The starting design was a 126-residue nanobody, modelled with CDR2 and CDR3 resting against its target, a peptidase M15A C-terminal domain-containing protein from a hydrothermal vent metagenome.

Target: MSLIFFKMDEFVCGCGCGRNEIDPGFVAILDKIRTTYYDRPLVVTSGYRCPEWDKKVGGKGNHPTGSAVDMLVSKGTNMYDFTQACFAMGIPRVIVYRDKPHIHIDTVADKPKGVFVL

Starting nanobody: QVQLVESGGGLVQPGGSLRLSCAASGSTSGGYERGWYRQAPGKQRELVAHIFYGGNGLYADSVKGRFTISRDNAKNTVYLQMNSLKPEDTAVYYCNEGEVYLEDDELLPDSTNQSWGQGTQVTVSS

Predicted complex (target, then binder):
Amino acid sequence: MSLIFFKMDEFVCGCGCGRNEIDPGFVAILDKIRTTYYDRPLVVTSGYRCPEWDKKVGGKGNHPTGSAVDMLVSKGTNMYDFTQACFAMGIPRVIVYRDKPHIHIDTVADKPKGVFVL
Amino acid sequence: QVQLVESGGGLVQPGGSLRLSCAASGSTSGGYERGWYRQAPGKQRELVAHIFYGGNGLYADSVKGRFTISRDNAKNTVYLQMNSLKPEDTAVYYCNEGEVYLEDDELLPDSTNQSWGQGTQVTVSS
């Protein structure tokens, strides 16, 4: 898979364990969003998380699947355009945070489709 | 609450290397993100590098390929490895803990939720 904007090492677990089980198909979707639908900088704030790190940071098991990412996207117009791009690529789940500068998106199986606010 | 202590600064010749350390003490409740900023005389403090909660690092264009930010969670310490140093890298380097946000394609610290160290001087001179 030839990626234009994202490198696989951007998704390494933040605990320092060196693990990176991000799904390459998911990264390809992210790269397509960046190249085709949302031609603006996208910064990964969290990618793959090992189960231990995910639990420690209060995660709910999404990031250990390799099918979830948190990205730095400013609220307002950029977030509107980014979520529109996500829907165009079939991303089923978006979490917006009232008090955080990032947005969560995922394609994790067997979870409800929606836009959730936390 | 959190105390940040920078170390590793000094005088170095052009082309040399330094490794800055930023140790955190005290409980950083959810202390997630750290950054390195620098301020040269008469200039605004500028972002040099930032490490996000997930471990991804981001760099100012002027330091890409030369500087590397890294984190040791067991020691609650963040590092800045500075290679191929140039005279224009001369500044006081500050470690911080806090989130950044993207505004008009620029990364800016959140001014209300930041903790800063006292700084360490880096001087690149022959």
């Amino acid at each position: 898979m030839s990626l234009i904007f994202f490198k696989m090492d951007e998704f390494v677990c933040g605990c320092g364990c060196g693990r990176n089980e991000i799904d390459p198909g998911f990264v390809a979707i992210l790269d397509k969003i960046r190249t085709t639908y949302y031609d603006r900088p996208l910064v990964v704030t969290s990618g793959y998380r090992c189960p231990e790190w995910d639990k420690k940071v209060g995660g709910k098991g999404n990031h250990p699947t390799g099918s979830a990412v948190d990205m730095l996207v400013s609220k307002g117009t950029n977030m509107y355009d980014f979520t529109q791009a996500c829907f165009a690529m079939g991303i089923p789940r978006v979490i917006v945070y009232r008090d955080k500068p990032h947005i969560h998106i995922d394609t994790v199986a067997d979870k409800p489709k929606g836009v959730f606010v936390l | 609450q959190v105390q940040l202590v920078e170390s590793g600064g000094g005088l170095v010749q052009p082309g040399g290397s330094l490794r800055l350390s930023c140790a955190a003490s005290g409980s950083t409740s959810g202390g997630y993100e750290r950054g390195w900023y620098r301020q040269a005389p008469g200039k605004q403090r500028e972002l040099v590098a930032h490490i996000f909660y997930g471990g991804n690092g981001l760099y100012a264009d002027s330091v890409k390929g030369r500087f590397t930010i890294s984190r040791d969670n067991a020691k609650n310490t963040v590092y800045l490895q500075m290679n191929s140093l140039k005279p224009e890298d001369t500044a006081v380097y500050y470690c911080n803990e806090g989130e950044v946000y993207l505004e008009d394609d620029e990364l800016l610290p959140d001014s209300t939720n930041q903790s800063w160290g006292q700084g360490t001087q880096v001087t690149v001179s022959s």

Numbering runs sequentially along each chain. All structures and binding outcomes here were computed, not measured.

In CDR2, F52 and L58 lay against a target strand (V43 to T45), with hydrogen bonds from G54 and N56 alongside. Framework R71 and N73 bonded to the backbone of the target's G14 loop, while CDR3 reached target P41, L72, K100 and P101. Substitutions below are in the nanobody, each made on the best design so far, the template.

Round 1 tried N56Y, at an asparagine that touched target E10 and hydrogen-bonded to the V44 backbone. Predicted affinity fell sharply. No reliable pose emerged, perhaps because a bulky ring cannot replace a short amide next to the target backbone.

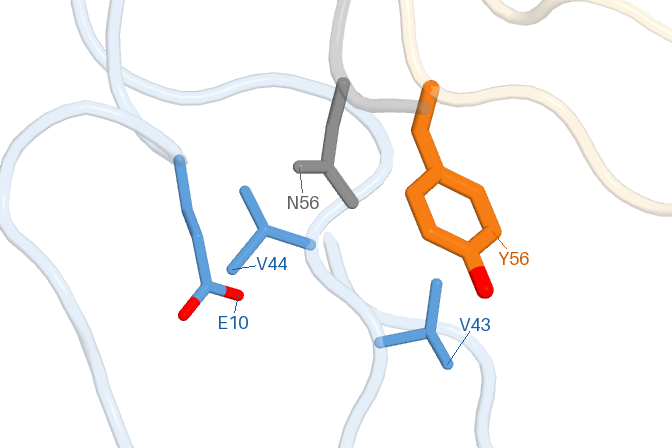
N56Y near target E10, V43 and V44, with the old side chain gray, the new one orange and target residues blue. Dashes in these pictures mark polar contacts in a single prediction; only those that persist from model to model count as bonds in the text.

Round 2, F52T, replaced the ring lying on target V43, T45 and L72. The modelled interaction was weaker than the template's. Placement became uncertain, and threonine probably covers too little of this largely nonpolar patch.

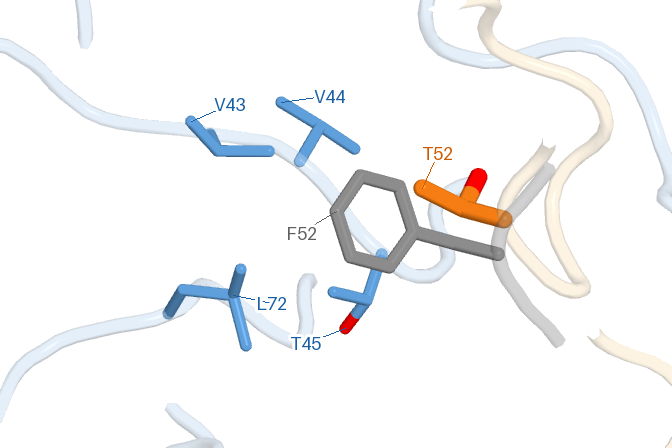
F52T beside target V43, V44, T45 and L72.

Round 3 changed the same ring with F52L. The predicted grip was about the same. Leucine kept only the T45 contact; N56 gained a bond to the target's E10 backbone, and G54 lost its bond to G14. A smaller hydrophobe could apparently serve here.

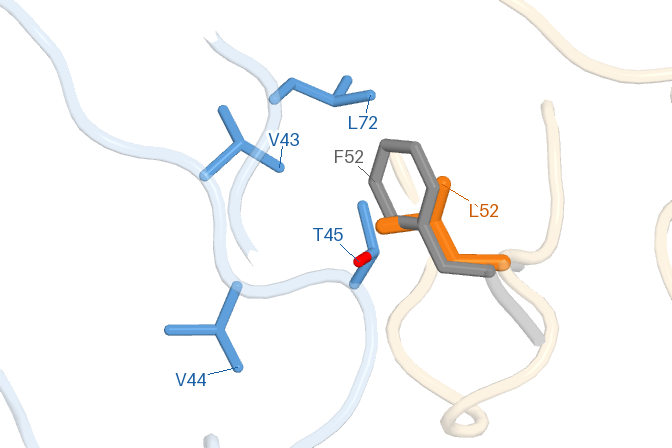
F52L beside target V43, V44, T45 and L72.

Round 4 combined Y32F/L102M. Y32, in CDR1, had no lasting target contact, while L102 rested on target L72. Modelled binding was essentially unaltered. F32 stayed out of contact and M102 only grazed target V43, L72 and S74, so the template was kept.

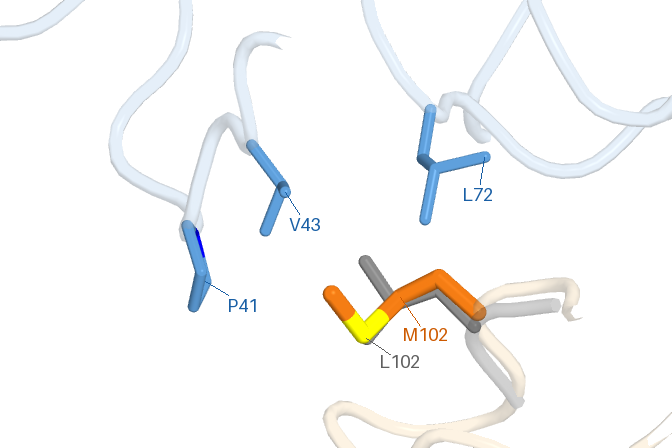
L102M near target P41, V43 and L72.

Round 5, F52T/N56S, altered both the ring on target V43, T45 and L72 and the amide bonded to V44. Predicted affinity was greatly lowered. The pose was unresolved. As the drop exceeded that for F52T alone, serine may be too short to do the asparagine's job.

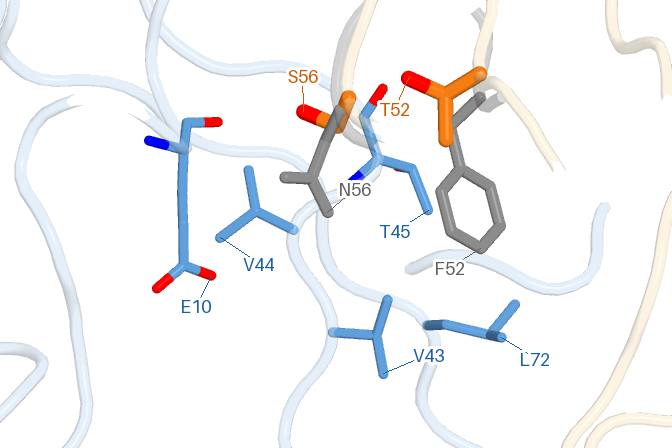
F52T/N56S laid onto the earlier pose, with target E10, V43, T45 and L72.

Round 6, F52T/G54S, changed that ring along with a glycine whose backbone bonded to target G14 and T45. The computed interaction was far weaker. No dependable pose was found. This too fell further than F52T alone, suggesting little room for a side chain at 54.

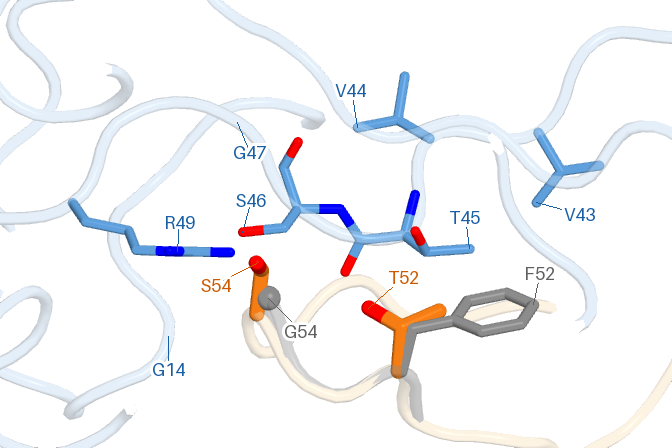
F52T/G54S laid onto the earlier pose, with target G14, V43, T45 and R49.

Round 7, G54A/N56F, replaced the CDR2 residues bonded to the backbone of target G14, T45 and V44. The nanobody was predicted to grip far worse. It found no settled position. Crowding or a lost hydrogen bond could be responsible, but the substitutions were not separated.

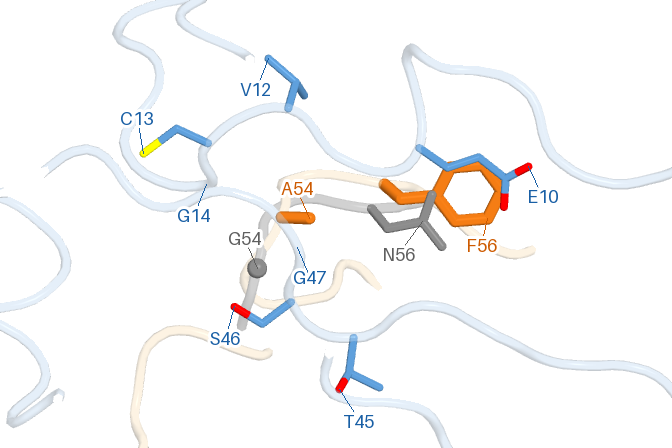
G54A/N56F near target E10, V12, G14 and T45.

Round 8 tried V100W/D105G in CDR3, where V100 brushed target L72 and P101, and D105 leaned on P41. The model gave severely impaired binding. The pose was uncertain; tryptophan may have been too large, or glycine may have loosened the loop.

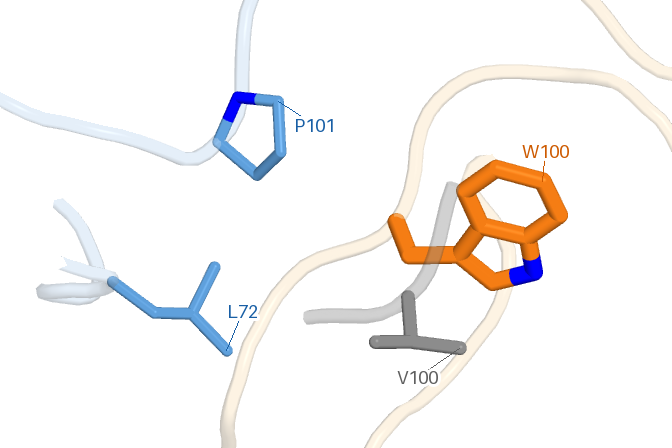
V100W beside target L72 and P101.

Round 9, Y53G, removed a ring that only skimmed target G14, T45 and W53. Predicted affinity dropped steeply. No trustworthy pose remained. Such light contacts hardly explain this, though glycine may have left CDR2 too flexible.

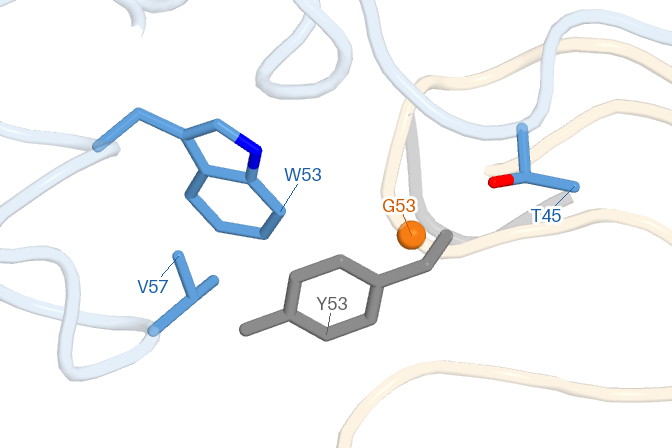
Y53G near target T45, W53 and V57.

Round 10, F52Y/G55T, changed the ring on target V43, T45 and L72 and a glycine lightly touching G14 and T45. The modelled interaction was much weaker. The complex was poorly defined, possibly from a hydroxyl on a nonpolar patch or a branched residue in a tight turn.

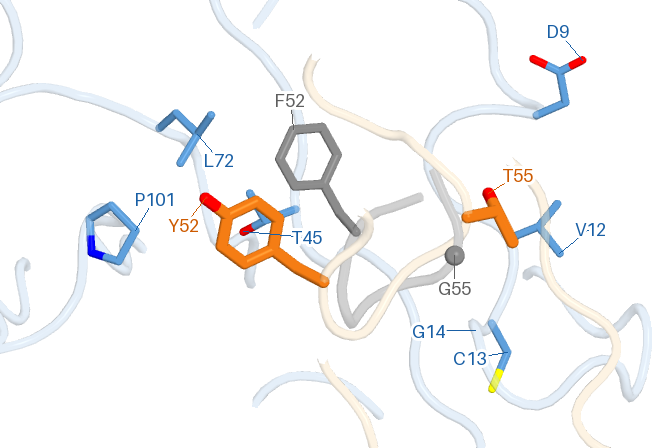
F52Y/G55T near target V12, G14, T45 and L72.

Round 11 paired Y32Q/V100I. Y32 had no steady partner, and V100 just reached target L72 and P101. The predicted grip was better, and this became the template. Q32 made no lasting contact, while I100 settled against target L72. In CDR2, G54 exchanged its bonds to target G14 and T45 for one to W53, and N56 lost its V44 bond but gained contact with T45. Isoleucine's extra carbon plausibly helped, although neither substitution was tested alone.

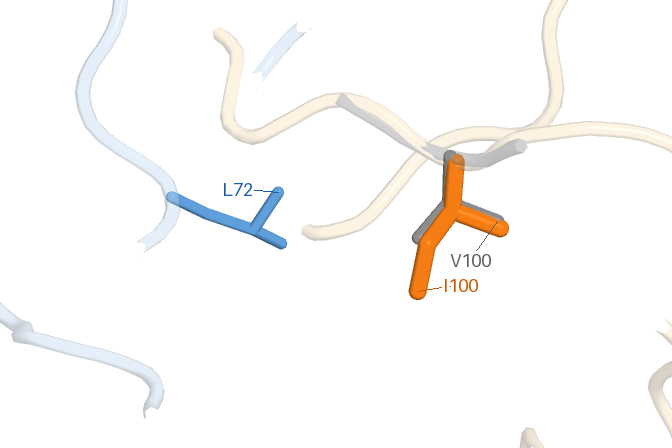
V100I beside target L72.

Round 12 tried L58M/L107F, where L58 sat against target V43 and L107 grazed V43 and L72. Modelled binding was impaired. F107 pressed against both target residues and N56 regained its V44 bond, but M58 lost steady contact. That loss may have outweighed the gains.

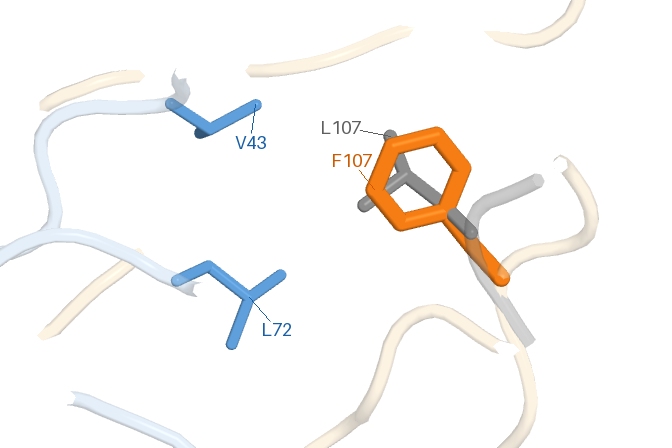
L107F beside target V43 and L72.

Round 13 was N56L/L102V. In this template, N56 bonded to the backbone of target E10 and V12 and touched T45, while L102 covered P41 and L72. Predicted affinity was greatly reduced. No pose was convincing. Leucine's side chain cannot hydrogen-bond and valine has less reach, so either could have contributed.

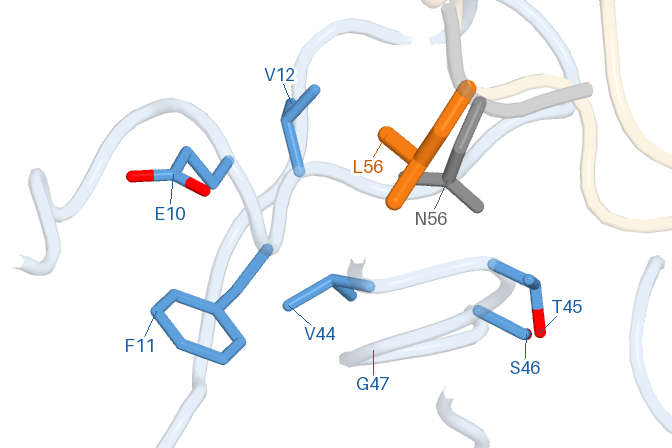
N56L near target E10, V12, V44 and T45.

Round 14, F52I, returned to the ring on target V43, T45 and L72. The computed interaction was far weaker. The model could not place the nanobody reliably. Since leucine had been tolerated on the earlier template, shape seemed to matter: isoleucine, like threonine, branches next to the backbone.

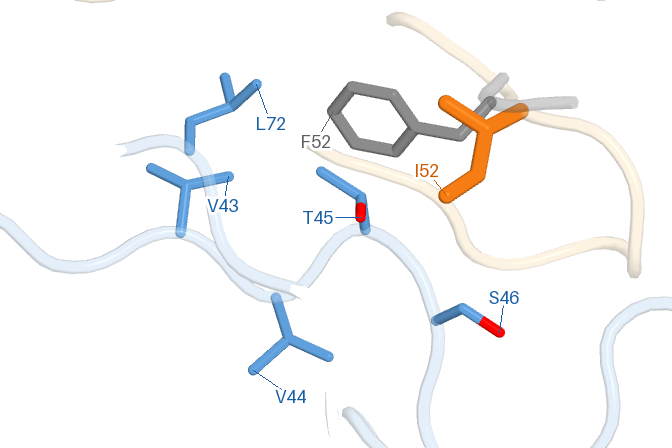
F52I laid onto the earlier pose, with target V43, T45 and L72.

Round 15 replaced the same ring with F52R. The predicted grip was much worse. The pose was again indeterminate, and a charge probably suits the surface around target V43 and L72 poorly.

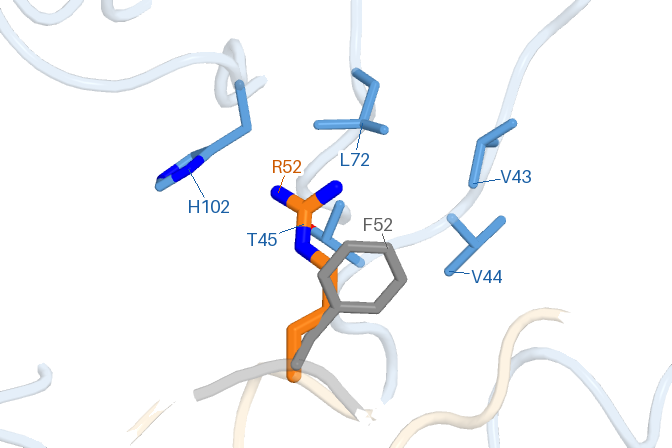
F52R laid onto the earlier pose, with target V43, T45, L72 and H102.

Round 16, E99Y, replaced a glutamate that formed a salt bridge with target K100 and touched P101. Modelled binding improved greatly, making this the new template. Y99 lay against both K100 and P101, while N56 lost its T45 contact. A ring covering the proline and the lysine's aliphatic stem was probably worth more than an exposed ion pair.

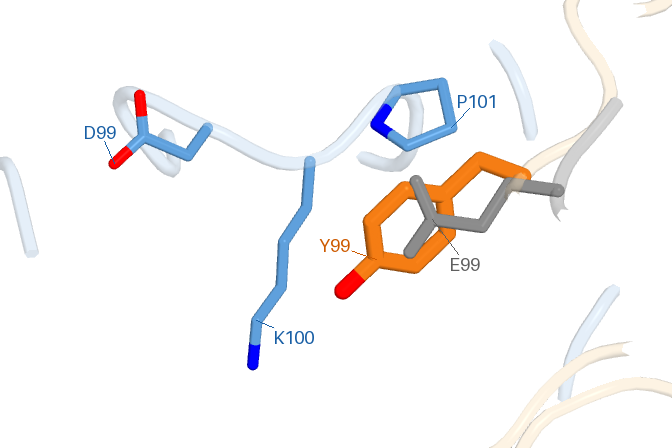
E99Y beside target D99, K100 and P101.

Round 17 tried G55H, at a glycine just touching target G14. Predicted affinity was lowered. The pose shifted, with H55 only skimming target V12, C13 and G14. Hydrogen bonds formed to target T45, V44 and G14, but those to W53 and V12 were lost, as was the contact between nanobody L58 and target V43. The added bulk probably displaced CDR2.

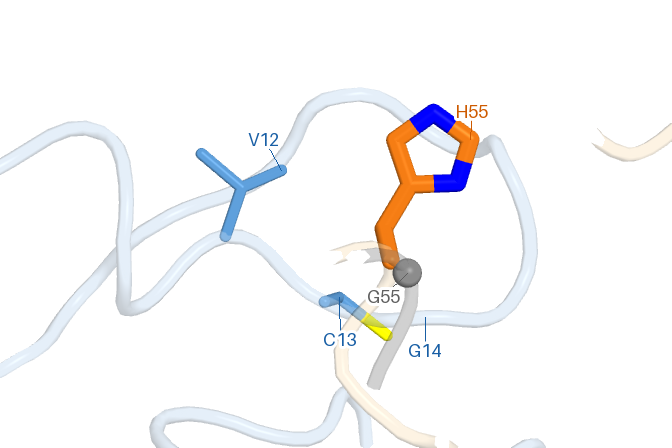
G55H near target V12, C13 and G14, with the old binder laid onto the new pose.

The best design overall came from round 16 and carried Y32Q/E99Y/V100I. It was predicted to bind far better than the start, with a confidently modelled interface.

Final nanobody: QVQLVESGGGLVQPGGSLRLSCAASGSTSGGQERGWYRQAPGKQRELVAHIFYGGNGLYADSVKGRFTISRDNAKNTVYLQMNSLKPEDTAVYYCNEGYIYLEDDELLPDSTNQSWGQGTQVTVSS

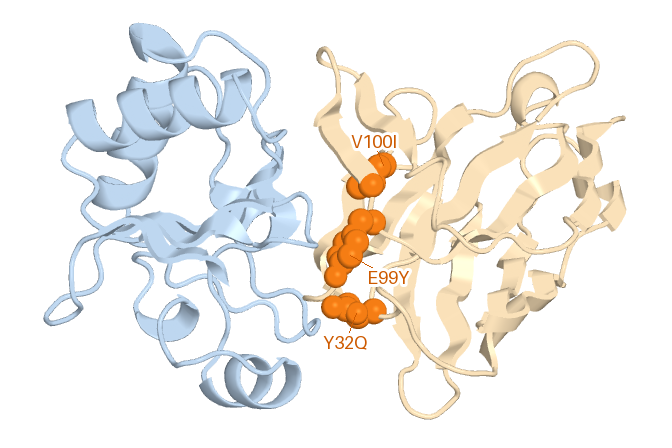
The final complex, target pale blue and nanobody pale orange, with side chains that differ from the start as orange spheres.

Against this target, the predictions favor nonpolar cover of V43, T45 and L72: phenylalanine at nanobody position 52 (leucine was tolerated), leucine at 58 and 102, and probably isoleucine at 100. The clearest gain came from tyrosine at 99, against the target's K100 and P101, with nanobody Y101 also meeting that proline.

They also favor keeping the rest of CDR2. In the final model, Y53 hydrogen-bonded to target D70 and touched H102, G54 bonded to target W53, and N56 to the V12 backbone. In CDR3, D105 formed a salt bridge with target R40. The changes to avoid, by these predictions, are charged or beta-branched residues at 52, loss of the ring at 53, side chains at 54 or 55, and replacement of the amide at 56, though several of these were seen only in paired substitutions.